# Fitting a nanobody to the helical face of SixA

An alanine offers a binding partner little more than a methyl group and a stretch of backbone. This site on SixA, a phosphohistidine phosphatase from Acidimicrobiia, posed that problem repeatedly: an alanine-rich helix, dotted with polar side chains, lay beside the target's C-terminal tail. A nanobody had to find a grip on both kinds of chemistry.

Target sequence: MRDMAVHLIRHADAGRRGSWRGPDGERPLVDAGLAQAQALAVEPALARVRRILSSPLVRCVQTVQPLADTLGIVVEPNPALAEGADIEQSWALLESLAGEEEAVLCSHGDVIPPLLERLAHRGIPVAGPDGNVAKGSVWTVEAAPDGRLTTARLGFAP

Starting nanobody: QVQLQESGGGLVQPGGSLRLSCAASGRTSGYIVMSWFRQAPGKEREFVAVANWDGSRTFYADSVQGRFTVSRDDAKNTVYLQMNSLKPEDTAVYYCAILTWTRGADSELYWGQGTQVTVSA

Structure prediction before any mutation:
């Protein structure tokens, strides 16, 4: 059995908060963000994903919905991925998926970078640009079959 | 810095076929995906099809699945939309859009000017 991957995805471009007049959690992707979501849907590295978990905020769900449609699976909302989530819960979620199924975790700029930082502090190699977790980027975290996290790297950035 | 030129639109009878082209210039690398969108009179622009840049994976809107095919000519930096079994409801201006990426930079979306497709008896 090969290593299993959990893909950490920061939601795609939703424009500036100041340009949206409704509740922030309902702020949708802009055209560029929709194109990024479509790019994820056709990314070969995500073709074997069996679960997609997402922040319940609209921009995150929209980021991964085209991928979910292509794969024939549903997007599972999870509050541990929401903006402002307790990072310990986000980390526990990542660990619970490691070695189980190939999965996507779609979240925000206050969740994805701290998870990557914790990986680095635990001595797990993290390969990619320092401090730059672009919207729509995919960071692939690999785990051995026993659940031990082995590497993280920037795999795709639409 | 990417310029897109669509061509191939026109007037066609129901059941007919057209092939749209989108030629990209101004950049030699960093393309991620090419998408086709369309906008019918009085309606919002809608997604039609997307292909990753090497053409290995594609995704289509339900309304065109099985009738439209995206392909790419590597030598010409050109992508195509083959439209078969055309229906009057396919009448629209068709736009190509290309998402680009450079290392360490945000992605950018570029649009073509559009090409008219009219399907009428």
């Amino acid at each position: 059995m090969r290593d299993m991957a959990v893909h950490l995805i920061r939601h795609a471009d939703a424009g500036r908060r100041g340009s949206w007049r409704g509740p922030d959690g309902e702020r949708p992707l802009v055209d560029a963000g929709l194109a990024q979501a479509q790019a994820l849907a056709v990314e070969p590295a995500l073709a074997r994903v069996r679960r997609i978990l997402s922040s319940p905020l609209v921009r995150c769900v929209q980021t991964v919905q085209p991928l979910a449609d292509t794969l024939g699976i549903v997007v599972e909302p999870n509050p541990a991925l929401a903006e402002g989530a307790d990072i310990e819960q986000s980390w526990a979620l990542l660990e619970s998926l490691a070695g189980e199924e190939e999965a996507v975790l779609c979240s925000h700029g206050d969740v994805i970078p701290p998870l990557l930082e914790r990986l680095a502090h635990r001595g797990i190699p993290v390969a990619g640009p320092d401090g730059n977790v672009a919207k729509g980027s995919v960071w692939t975290v690999e785990a051995a079959p026993d659940g031990r996290l082995t590497t993280a790297r920037l795999g795709f950035a639409p | 810095q990417v310029q897109l030129q669509e061509s191939g639109g026109g007037l066609v009878q129901p059941g007919g076929s057209l092939r749209l082209s989108c030629a990209a210039s101004g950049r030699t690398s960093g393309y991620i995906v090419m998408s086709w969108f369309r906008q019918a009179p009085g309606k919002e622009r809608e997604f039609v099809a997307v292909a990753n840049w090497d053409g290995s994976r594609t995704f289509y809107a339900d309304s065109v699945q099985g009738r439209f095919t995206v392909s790419r000519d590597d030598a010409k930096n050109t992508v195509y939309l083959q439209m078969n079994s055309l229906k009057p409801e396919d009448t629209a201006v068709y736009y190509c859009a290309i998402l680009t990426w450079t290392r360490g930079a945000d992605s950018e979306l570029y649009w073509g000017q559009g090409t008219q497709v009219t399907v009428s008896a």

All the structures and binding outcomes here came from computation, and none was measured. Each trial changed the best design so far, called the template. Residues are numbered sequentially along each chain, without an antibody numbering scheme.

## V33W

The binder's V33, in CDR1, rested against A39 on the target helix. Per the model, V33W probably impaired recognition severely. The variant could not be placed reliably on the target, perhaps because an indole needed far more room than valine.

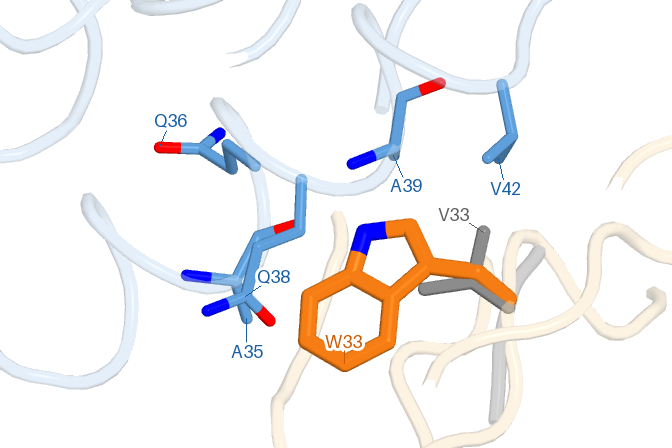
V33W laid onto the template's pose near target Q38, A39 and V42, with the old side chain gray, the new one orange and target residues blue. The close-ups each come from a single predicted structure, whose polar contacts are dashed; a bond that most other predictions lack is treated as absent in the text.

## V33L

V33L made a smaller change opposite target A39, adding one carbon. The predicted interaction suffered badly, and no dependable pose emerged. Leucine kept the hydrophobic character, so valine's short, beta-branched shape may have been what mattered.

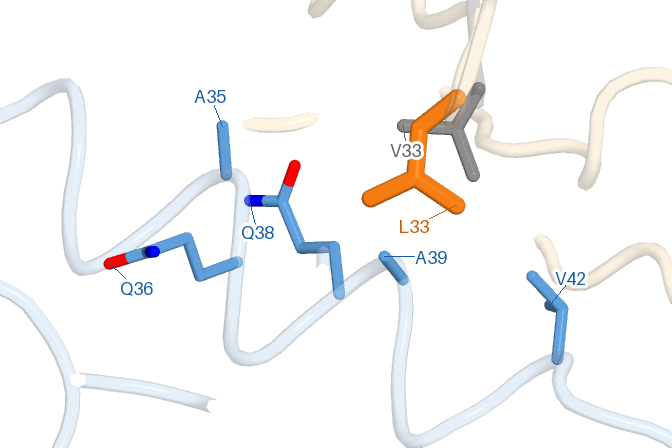
V33L laid onto the template's pose, with target A35, A39 and V42.

## R57W

In CDR2, the binder's R57 lay against target V42 and P44 and hydrogen-bonded to the V42 backbone. With R57W, the design likely ranked far below the template as a binder. Its placement was uncertain. A rigid ring probably could not reproduce arginine's reach to that backbone.

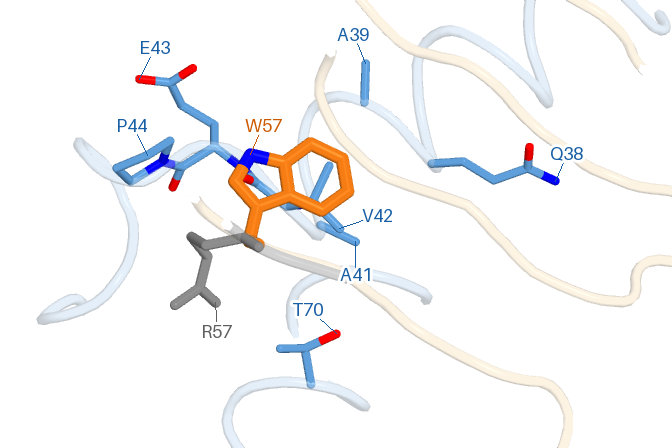
R57W laid onto the template's pose, with target V42, E43 and P44.

## L99K

The binder's L99, in CDR3, touched both the target helix, at A35 and Q36, and the tail, at P158. With L99K, computed affinity fell steeply. No trustworthy complex was found, plausibly because a charge was costly in this largely nonpolar spot.

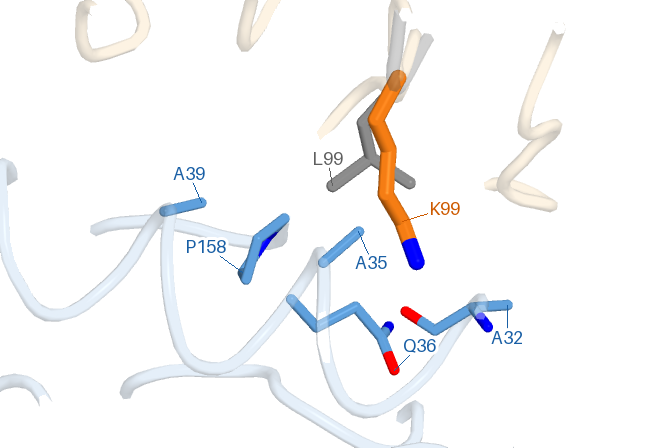
L99K laid onto the template's pose, with target A35, Q36 and P158.

## V50I, N52H and F59G

These substitutions all fell in CDR2. Binder V50 touched target Q38, N52 touched V42 and hydrogen-bonded to its backbone, and F59 leaned on D69 and T70. Their predicted effect was to weaken binding greatly. With three changes and no settled pose, the loss could not be assigned to any one.

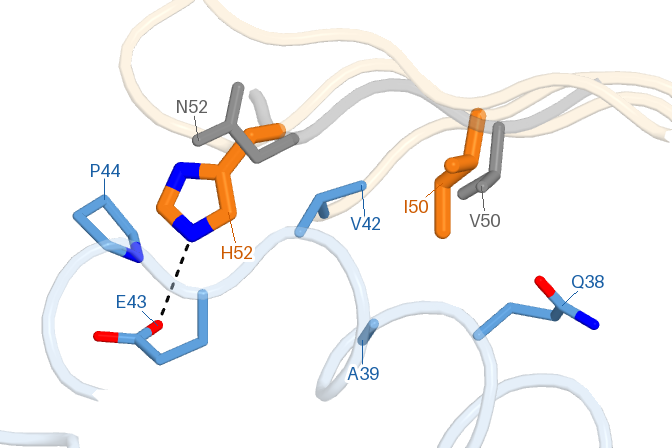
V50I and N52H, with target Q38, A39 and V42.

## S35M

The binder's S35, in CDR1, only grazed target Q38. Compared with the template, S35M was predicted to enhance affinity. Methionine reached target A35, probably filling space that serine had left empty. Binder V50 also gained contact with V42, although I32 let go of the tail and L99 of A35. The template now carried S35M.

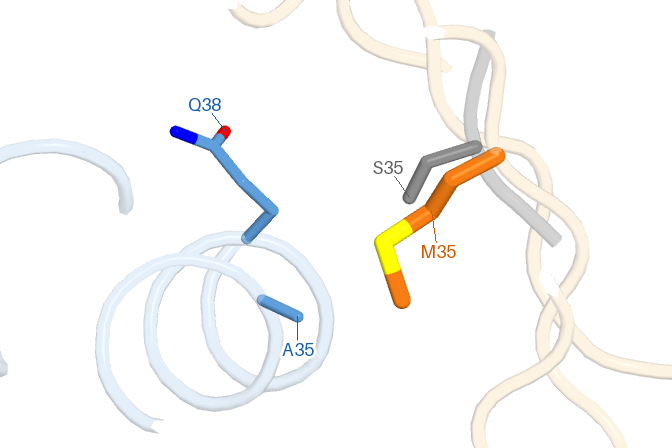
S35M, with target A35 and Q38.

## R57K

R57K kept the positive charge where binder R57 met target V42 and P44. Per the model, it probably impaired recognition. Lysine still touched both residues but lost the hydrogen bond to the V42 backbone. Together with R57W, this suggested that the position depended on arginine's long, hydrogen-bonding guanidinium tip.

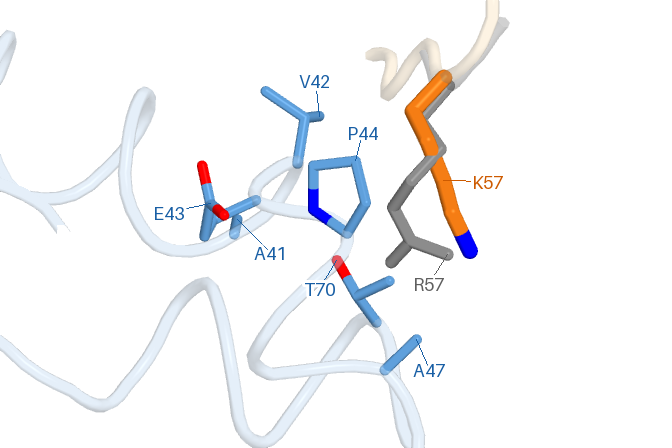
R57K, with target V42, E43 and P44.

## V50E, N52D and F59Y

In this template, binder V50 touched target Q38 and V42, N52 touched V42, and F59 covered P66, D69 and T70. The modelled interaction with the triple variant suffered heavily, and no convincing pose was found. Two new carboxylates near nonpolar V42 may have been costly, but no substitution was tested alone.

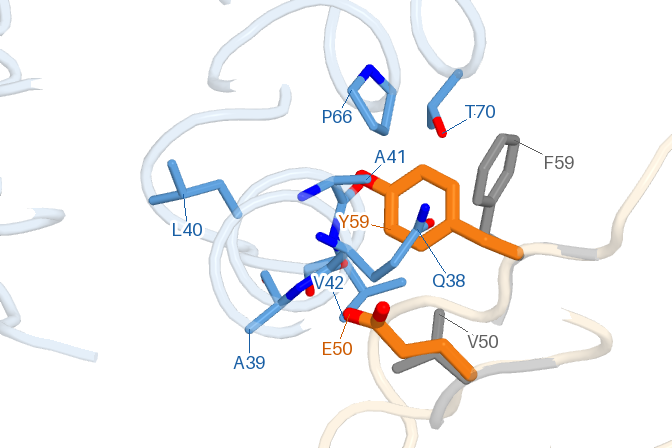
F59Y and V50E laid onto the template's pose, with target Q38, V42, P66 and T70.

## F59K

This trial changed only the binder's F59, the ring against target P66, D69 and T70. With F59K, the design was predicted to rank far above the template as a binder. Lysine touched A41 and P66, while binder I32, A105 and S107 gained contacts around the target's C-terminus and a few others lapsed. A flexible, positive chain may have suited this partly polar patch better, although no salt bridge to D69 appeared. F59K joined the template.

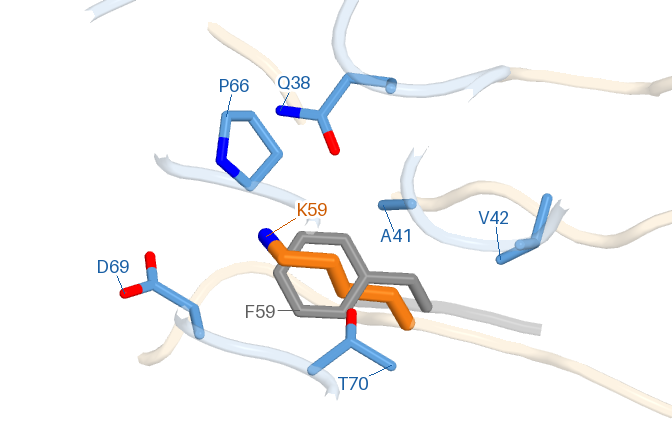
F59K, with target A41, P66, D69 and T70.

## Y31I, W101R and A105L

Binder Y31, in CDR1, had no lasting target contact. In CDR3, W101 touched target F156 and A105 touched L154. With all three substitutions, predicted affinity climbed.

I31 stayed clear of the target, R101 hydrogen-bonded to the A157 backbone, and L105 spread across P129, A134, L154 and A157. Binder S107 lost its hold on the tail. Broader nonpolar coverage and the arginine's bond were both plausible contributors, but their effects could not be separated. All three were carried forward.

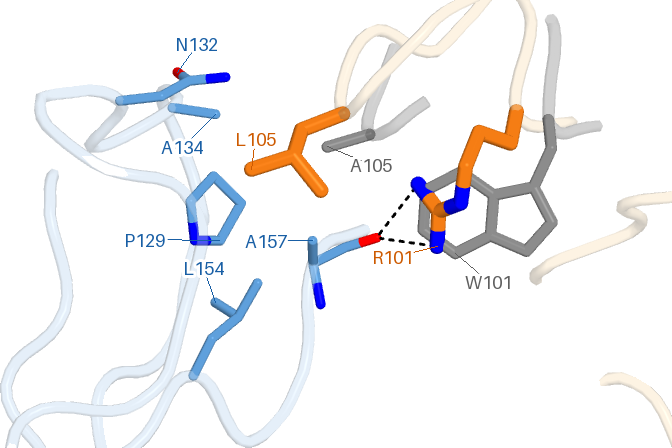
A105L and W101R, with the old binder laid onto the new pose near target P129, A134, L154 and A157.

## T58P

The binder's T58, in CDR2, only brushed target V42. T58P was predicted to weaken binding. Proline made no consistent contact, and binder R101 lost its packing against A157, though N52 regained a bond to the V42 backbone. These changes did not clearly explain the result. Proline may have strained the backbone between R57 and K59.

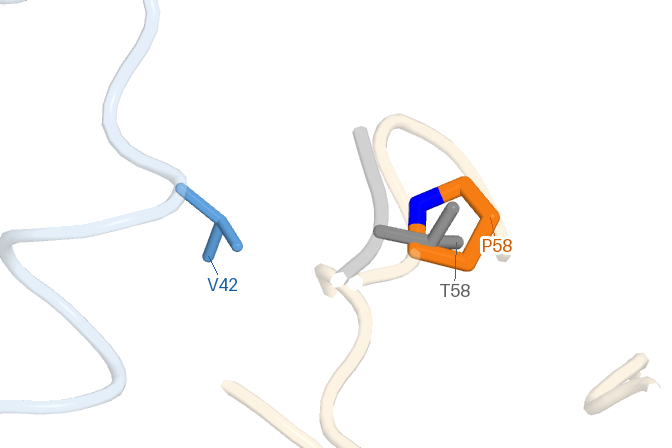
T58P, with target V42.

## L109S

The binder's L109, in CDR3, covered target D31, A32 and A35. Relative to the template, L109S was expected to reduce affinity. Serine reached only A32, and binder R101 again lost its packing against A157. The small polar side chain probably left too much of the helix uncovered.

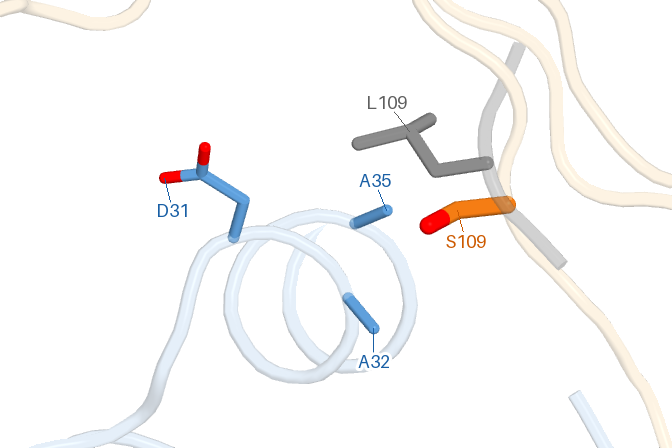
L109S, with target D31, A32 and A35.

## I32M, K59G and L109Y

Binder I32, in CDR1, touched target F156 and P158. K59 lay against A41 and P66 and by now hydrogen-bonded to Q38, while L109 covered D31, A32 and A35. Per the model, replacing all three probably impaired recognition severely.

M32 only skimmed the tail, G59 lost all of lysine's contacts, and Y109 moved to A35 and Q36, bonding to the Q36 backbone. Binder R101 also released A157. Several parts of the interface loosened together, so no single substitution could be blamed.

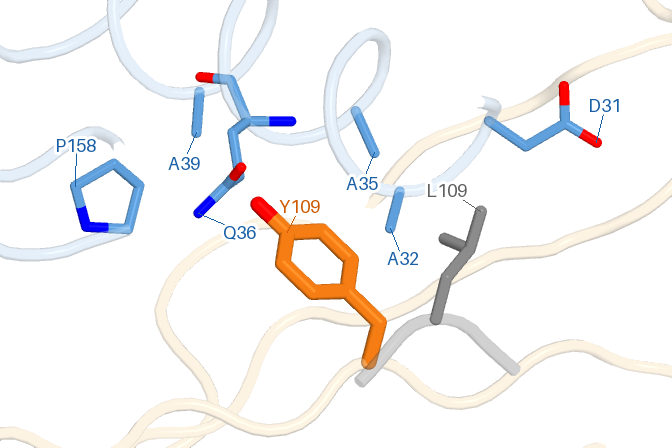
L109Y, with target D31, A32, A35 and Q36.

## K59R

K59R exchanged one long cation for another where binder K59 met target Q38, A41 and P66. The predicted interaction was essentially unaffected. Arginine kept Q38 and P66, gave up A41, and added a hydrogen bond to T70 and a salt bridge to D69. The cost of stripping water from those groups may have offset the new bonds. The template kept lysine.

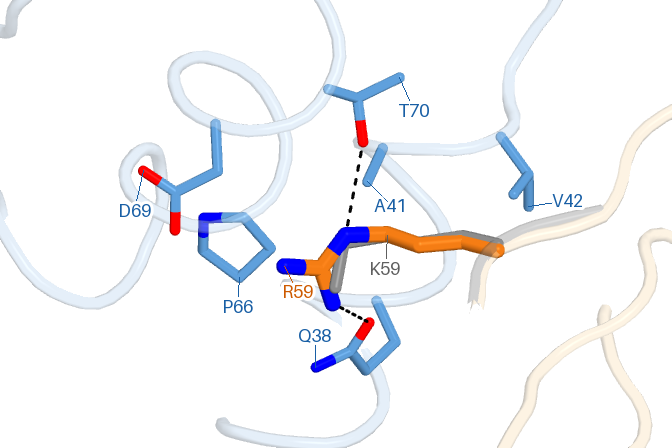
K59R, with target Q38, P66, D69 and T70.

## V33R

The binder's V33 still rested against target A39. With V33R, the design likely ranked far below the template as a binder. Arginine bonded to the A39 backbone, touched F156 and formed a salt bridge with E43. However, the pose shifted: binder R57 lost P44 and its V42 backbone bond, and I32 lost P158. As with tryptophan and leucine, the larger side chain probably did not fit the space valine had occupied.

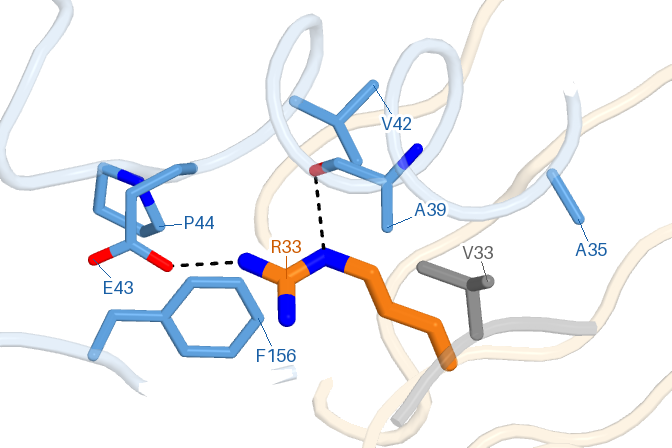
V33R, with target A39, E43 and F156.

## The resulting design

The best design carried Y31I, S35M, F59K, W101R and A105L. It was predicted to bind far better than the starting nanobody, with a confidently modelled interface.

Final sequence: QVQLQESGGGLVQPGGSLRLSCAASGRTSGIIVMMWFRQAPGKEREFVAVANWDGSRTKYADSVQGRFTVSRDDAKNTVYLQMNSLKPEDTAVYYCAILTRTRGLDSELYWGQGTQVTVSA

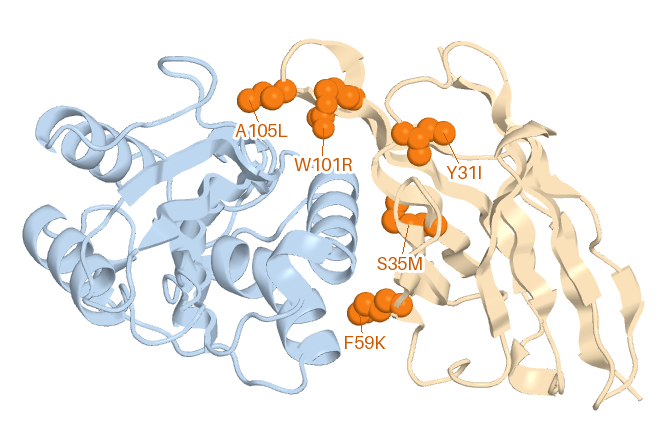
The final complex, with the target pale blue, the binder pale orange and side chains that differ from the start as orange spheres.

## What this target wants from a binder

Along the target helix, the predictions favored nonpolar side chains of closely matched size: binder V33 against A39, M35 against A35 and Q38, L99 between helix and tail, and L109 over D31, A32 and A35. Binder F47, V50 and N52 completed the surface around target Q38 and V42, though none was tested alone.

Further along, they favored arginine at binder position 57, reaching the target's V42 backbone, and lysine or arginine at 59, near Q38 and P66. At the target's C-terminal end, the preferred design used I32, R101 and L105, with the last two supported only as part of a combined change.

The predictions argued against enlarging binder position 33, putting lysine at 99, shrinking 109 to serine, replacing R57 or placing proline at 58. Extra hydrogen bonds and salt bridges did not by themselves improve predicted binding, and fit to the helix appeared to matter more.